# Swapping residues in a minibinder against a Gossypium MATH domain protein

The target was a MATH domain-containing protein from Gossypium.

Target sequence: MGGDSKSKPMDINGQVTKVTWRIANFCSIKSKKLCSKIFTVDGNKWRLCIYPKGNNVDFLSVYLVVADSVIWPTGWSRYAYFGIAVIDKFDRENSETLVTSKEFTENEADWGFPSILPLSELHNPTRGYLVNDTCLVEAYVFTDRNIGFISHELIVKTDTDKLQTKEADCVKAAMYN

Starting binder: MSKETYYQVDVYREDKKIKRVTIAVDDKASDPSLERLLEVIKEIVKAQLKVDIDKLYFEIRLIKED

Backbone model:
């Protein structure tokens, strides 16, 4: 069974989602890894995660992560095409954008780009990656059957332990249904 | 485990380069994966730059830099 879910009653063919993760207070992040709130694409739940100071590399790392694996049957797989961009607010057209496709599985539930943007560029004040100490990460997630139209855009915030239960803070995501 | 090949894709519209995108292709990926990644790039460029995608073309180069 492919990564396409057949239990999504409201889904129409071709739905594509753009997600913007707004990461405020970036330079004060102390954790090695930071993740966004959960968002839904085509009935599948995802989150983005970053290593804001790299994971043993001098680069920002960004990963797309399956967020609902516990409700799927053993041996599940989900195929996705996805793009991740770190937004240069001074020059959006030259924002770093990387695209790939991966099979997400129970044993490999996150995929991404360990070296999406050099930390020296991220912190370069002549670039627009950190304006008002805020970094914007855009993700574009497509399933194999619905590469077509971007029909929905979401803005998500960082997931903190207590804020994971704050779905009300993601009004735009709630209005998706 | 698996190795990835990186390509730089320059996207043109009406003879003007409008975007550069990096593709990572799994070394086990089939030809259909690349074709679909190019379709994904079209949608991303449309969303990022708000351009019509009907006249886009691509120049693809293997990344071997440094």

All structures and binding outcomes here were computed, and none was measured in an experiment.

## L37V

On a quick pass, L37V seemed to hurt predicted binding. Leu37, on the binder's helix, had rested against the target's Tyr81, Val99 and Thr100. Valine kept only Tyr81, suggesting it was too short to span this patch. Leucine stayed.

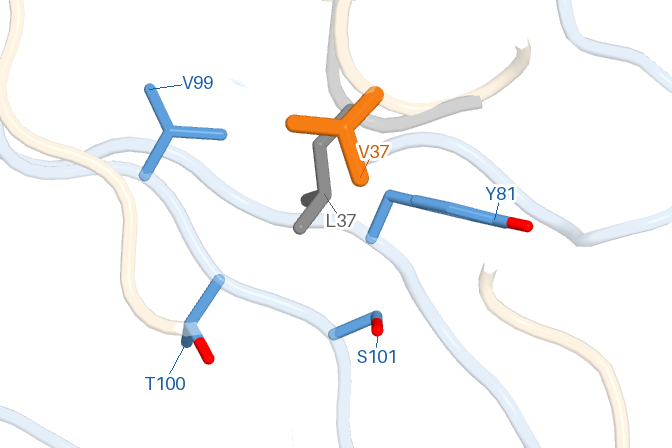
L37V near Tyr81, Val99 and Thr100, with the old side chain gray, the new one orange and target residues blue. The close-ups each come from a single predicted structure, whose polar contacts are dashed; the text goes by what most predictions agree on, which may be fewer bonds.

## Q48M

The verdict on Q48M was improved predicted binding. Gln48, further along the helix, had only grazed the target. Methionine settled against the target's Tyr140, and its backbone hydrogen-bonded to Arg92. A flexible, nonpolar side chain plausibly suited the aromatic ring better than an amide did. This candidate became the best design so far.

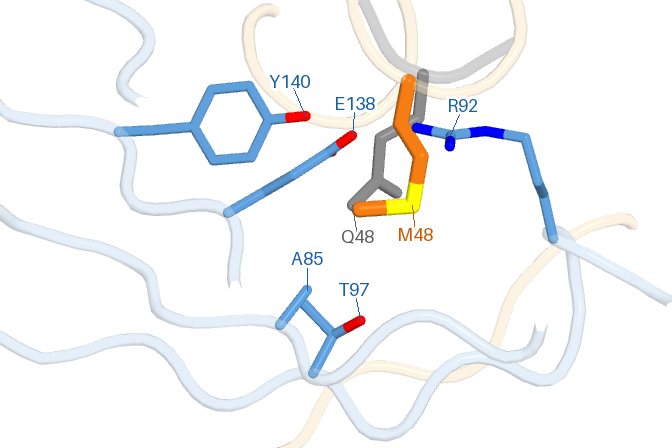
Q48M with the target's Arg92, Thr97 and Tyr140.

## K19R and I44F

For the K19R and I44F candidate, predicted affinity fell sharply. Lys19, on the binder's second strand, had hydrogen-bonded to the target's Thr97 and the backbone of Glu93 and Ser95. Arginine lost those bonds. On the helix, Phe44 reached beyond isoleucine's partners, Tyr140 and Phe142, to target residues including Tyr81 and Val99, but the binder moved. Either swap could have been responsible, and both were dropped.

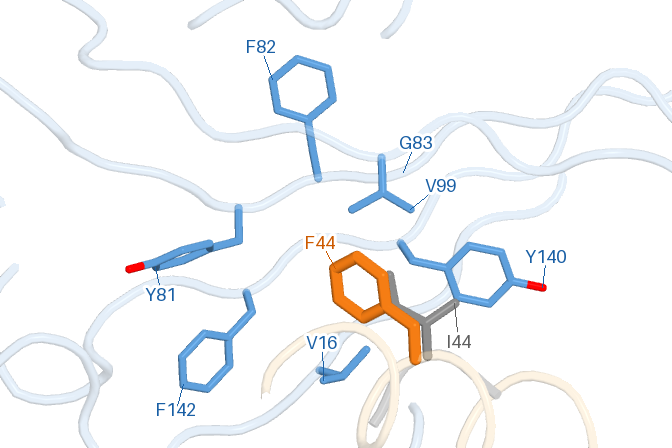
I44F near the target's Tyr81, Tyr140 and Phe142, with the old binder overlaid on the new pose.

## K19R and V40L

K19R and V40L, placed in the best design so far, shifted predicted binding very unfavorably. Arg19 held the target's Thr97 but again lost the backbone bonds. On the helix, Leu40 gained the target's Val99 while giving up Phe142 and Ile147. Neither was kept. Two large losses cast suspicion on arginine, though it was never tried alone.

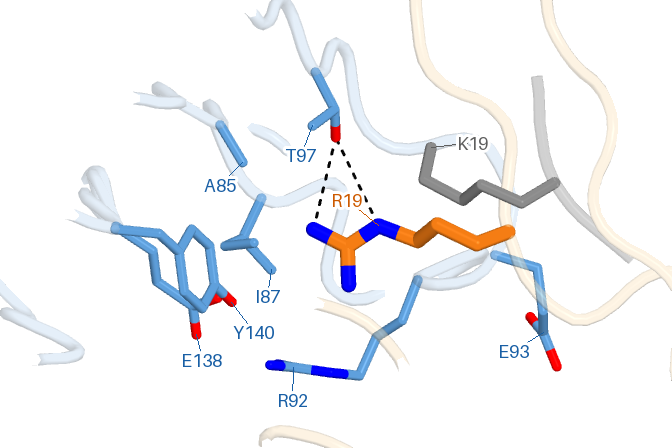
K19R with the target's Arg92, Glu93 and Thr97.

## E4N and I44V

My read on E4N and I44V was a probable gain in predicted affinity. On the binder's first strand, Asn4 replaced a salt bridge to the target's Lys102 with a hydrogen bond. Val44 touched the target's Tyr140 and Phe142, just as isoleucine had. These contacts did not explain the gain, but both swaps were carried forward.

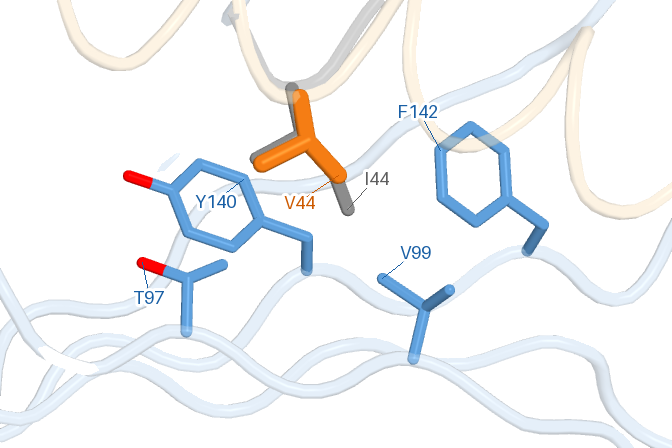
I44V near the target's Tyr140 and Phe142, with the old binder overlaid on the new pose.

## L62I and I63Y

Relative to the best design so far, L62I with I63Y was predicted to bind worse. Both positions lay on the binder's third strand, with no lasting target contact before or after. The cause was unclear, and the pair was discarded.

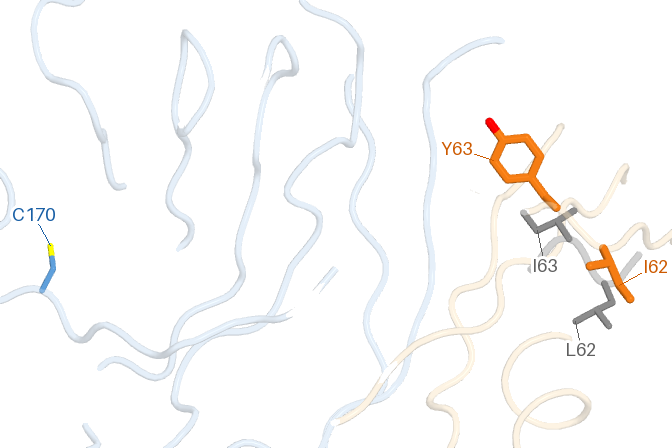
L62I and I63Y with the target's Cys170.

## L49N

At first glance, L49N seemed to hurt predicted binding badly. Leu49, at the end of the binder's helix, had leaned on the target's Arg92 and Glu93. Asparagine held neither, and the binder shifted. Even charged residues have nonpolar stems, which probably gave leucine a surface that a small amide could not use well. Leucine remained.

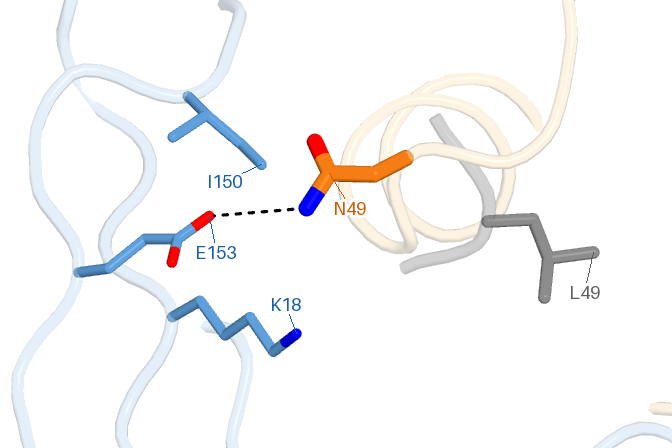
L49N with the target's Lys18, Ile150 and Glu153, the old binder overlaid on the new pose.

## I18A and L62G

The verdict on I18A and L62G was greatly reduced predicted binding. On the binder's second strand, Ile18 and its replacement both just brushed the target's Glu93, while position 62 still had no stable contact. Removing two large hydrophobic side chains may have weakened the binder's fold, something the contacts could not show. Both swaps were set aside.

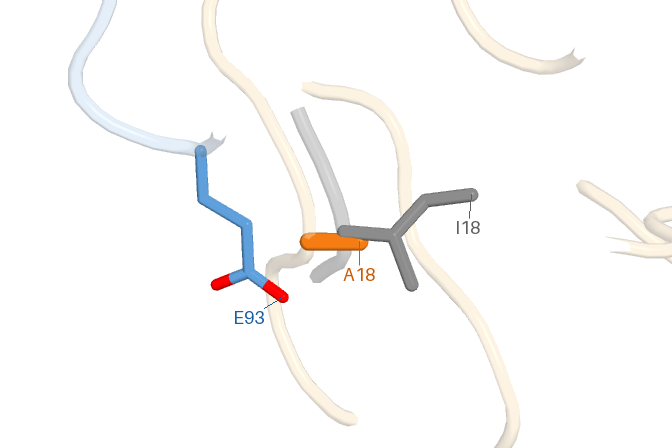
I18A beside the target's Glu93.

## M48T

For the M48T candidate, predicted affinity fell. Threonine still touched the target's Tyr140 but lost the backbone bond to Arg92, and the binder's Lys19 let go of Glu93 and Ser95. Methionine's longer nonpolar chain may have helped seat the binder against that target loop. Met48 stayed.

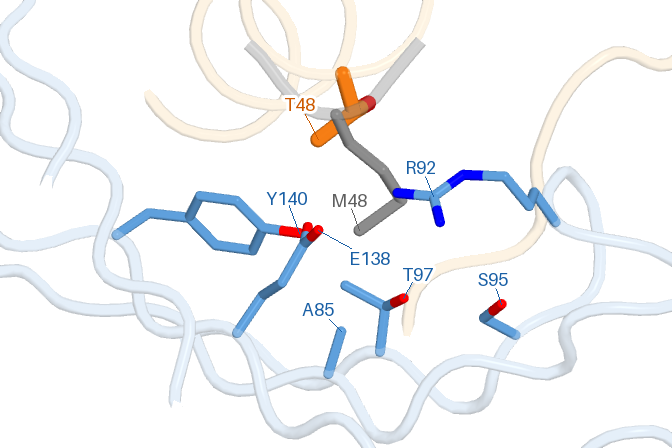
M48T with the target's Arg92, Ser95 and Tyr140.

## A24V and V40F

Together, A24V and V40F shifted predicted binding favorably. On the binder's second strand, Val24 preserved alanine's backbone bonds to the target's Val99 and Thr100 and added side-chain contact with Leu98 and Phe113. Phe40 kept valine's target partners, Tyr81, Val99 and Phe142, and also reached Val16, Phe82 and Tyr140.

The binder repositioned, and its Asn4 lost the bond to the target's Lys102. Both swaps plausibly covered more hydrophobic surface, so neither could take sole credit. This became the best design so far.

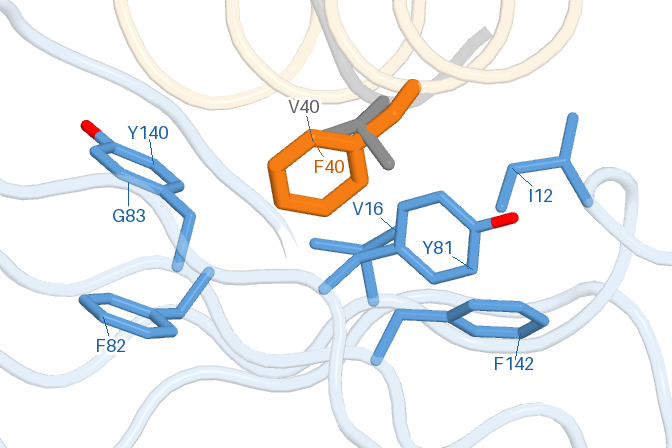
V40F among the target's Val16, Tyr81, Phe82, Tyr140 and Phe142.

## L37W and F58L

I read L37W and F58L as probably making no real difference to predicted affinity. Trp37 added the target's Val99 and Ser101 to leucine's contacts, but the binder's Phe40 lost Tyr140, perhaps offsetting that. Position 58, on the third strand, had no consistent contact either way. Neither swap was adopted.

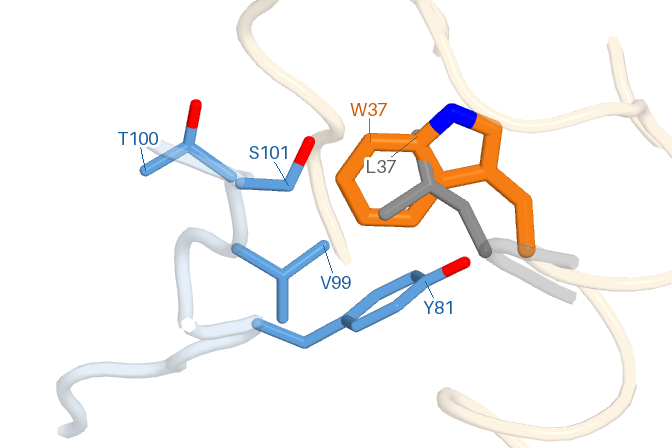
L37W with the target's Tyr81, Val99, Thr100 and Ser101.

## I18R and A47V

Compared with the best design so far, I18R with A47V was predicted to bind much worse. Arg18 merely skimmed the target's Asn94. On the helix, Val47 kept alanine's contact with the target's Tyr140 and added Lys18. The binder moved, losing hydrogen bonds to the target's Thr97 and Arg92. Crowding at 47 or lost hydrophobic support at 18 could have been the cause. Both were dropped.

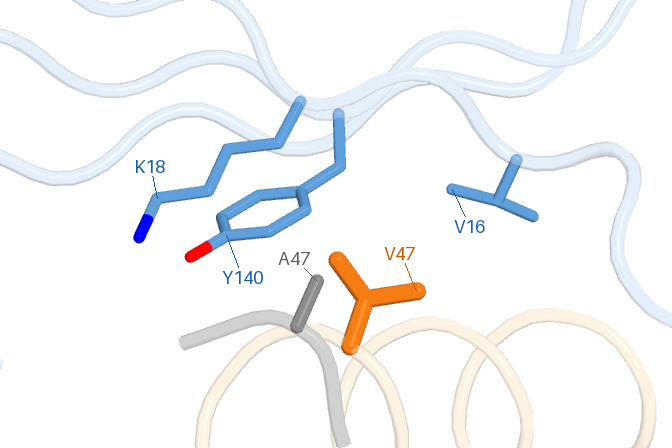
A47V with the target's Val16, Lys18 and Tyr140.

## R36N

On a quick pass, R36N looked neutral for predicted binding. Arg36, early in the binder's helix, had touched the target's Met10 and Tyr81 and hydrogen-bonded to the latter. Asparagine lost Met10 but kept both interactions with Tyr81 despite a shift in placement, suggesting that arginine's length and charge were dispensable. The swap was not carried forward.

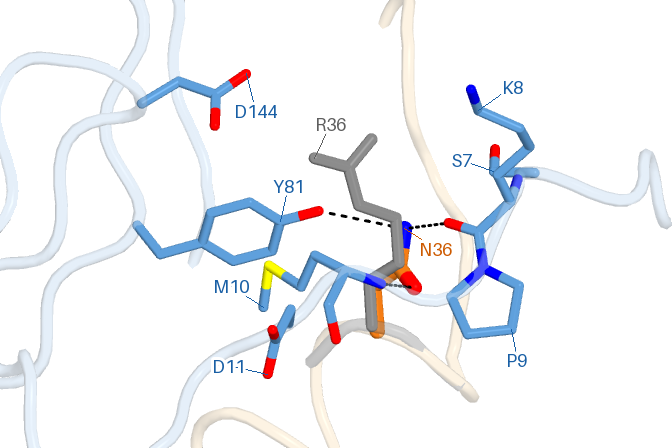
R36N with the target's Met10, Tyr81 and Asp144.

## V44Y and A47D

The verdict on V44Y and A47D was sharply reduced predicted binding. Both helix positions still touched the target's Tyr140, and Tyr44 added a hydrogen bond to Thr97. However, the binder shifted, its Ile23 left the target's Val99, and its Pro32 left Tyr81. Bulk at 44 or a charge against the aromatic ring may have unseated it. Neither swap was kept.

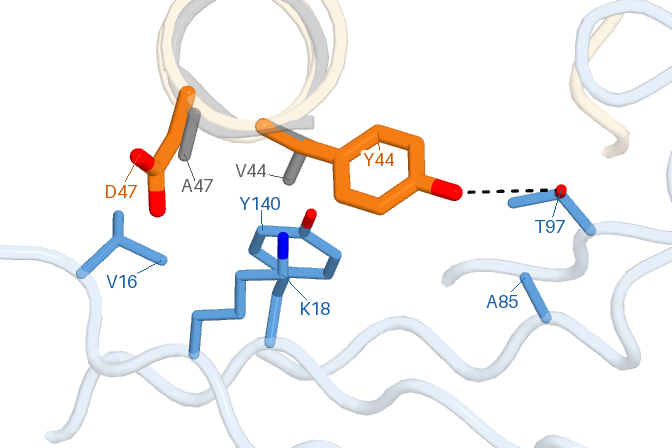
V44Y and A47D near the target's Thr97 and Tyr140, with the old binder overlaid on the new pose.

## M48W and Y57M

For the M48W and Y57M candidate, predicted affinity dropped. Trp48 only grazed the target's Tyr140 and lost the backbone bond to Arg92. As the binder moved, its Lys19 again released the target's Glu93 and Ser95. The rigid ring may have fitted less well than methionine, although the third-strand swap at 57, which had no lasting contact, could have contributed. Both were discarded.

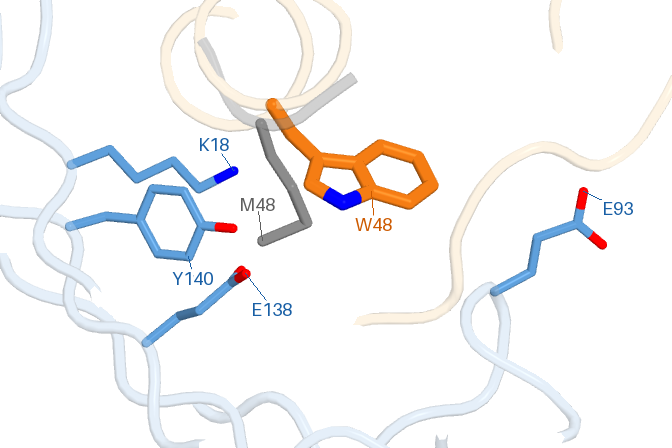
M48W near the target's Lys18, Glu93, Glu138 and Tyr140, with the old binder overlaid on the new pose.

## F58H

F58H, placed in the best design so far, left predicted binding about where it was. Neither side chain engaged the target steadily, consistent with a tolerant position outside the interface. Phe58 stayed.

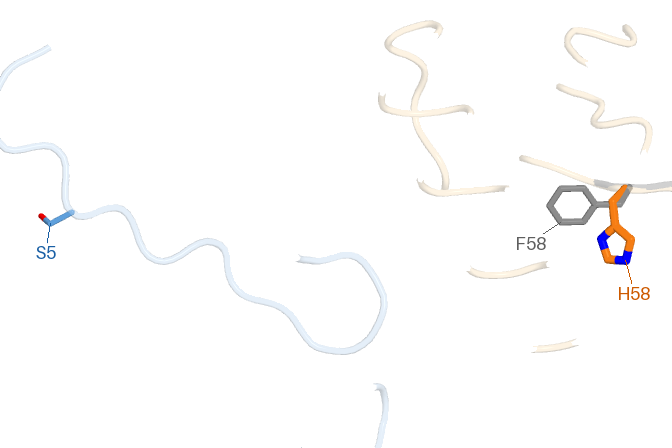
F58H with the target's Ser5.

## V21F and F40Y

My read on V21F and F40Y was a probable loss in predicted affinity. On the binder's second strand, Phe21 touched the same target residues as valine, Thr97 and Val99. Tyr40 hydrogen-bonded to the target's backbone at Gly83 and Tyr140 but lost nonpolar contact with Val16 and Tyr140, and the binder docked differently. Accommodating the hydroxyl or the extra bulk at 21 may have forced that change. Neither swap was adopted.

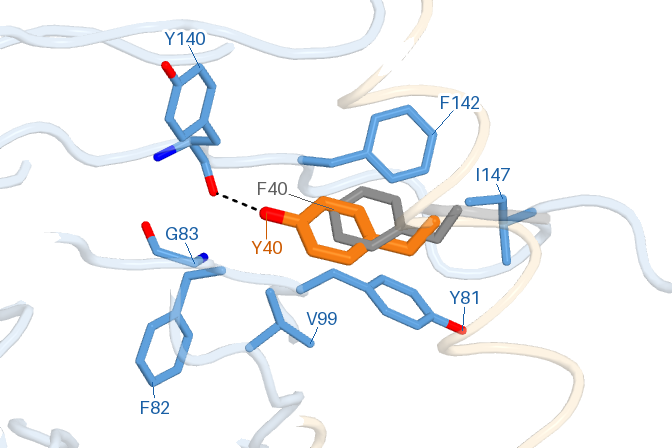
F40Y near the target's Tyr81, Gly83, Tyr140 and Phe142, with the old binder overlaid on the new pose.

## The final design

The best design overall carried E4N, A24V, V40F, I44V and Q48M. It was predicted to bind far better than the start, with a confidently modelled interface.

Final sequence: MSKNTYYQVDVYREDKKIKRVTIVVDDKASDPSLERLLEFIKEVVKAMLKVDIDKLYFEIRLIKED

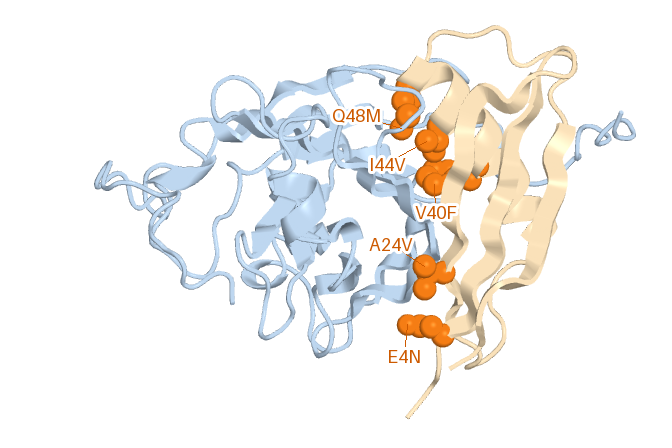
The final complex, with the target pale blue, the binder pale orange and side chains that differ from the start as orange spheres.

## What this target wants

The predictions favored a binder strand paired backbone to backbone with the target's Thr97 and Val99 through positions 22 and 24. The best design had valines at 21 and 24 covering nonpolar surface, Lys19 bonding to the target's Glu93, Ser95 and Thr97, and Asp26 forming a salt bridge with the target's Lys102.

They also favored a helix covering the target's Tyr81, Val99, Tyr140 and Phe142. That meant phenylalanine at binder position 40, something at least leucine-sized at 37, small nonpolar residues at 44 and 47, flexible methionine at 48 and leucine at 49. Position 36 needed only a polar partner for the target's Tyr81.

The clearest things to avoid were valine at 37, threonine at 48 and asparagine at 49, each predicted to weaken binding alone. Arginine at 19, aromatics at 44, larger residues at 47, tyrosine at 40 and tryptophan at 48 were suspect, but tested only in pairs. So were changes at 18 and 62, despite their having little or no target contact.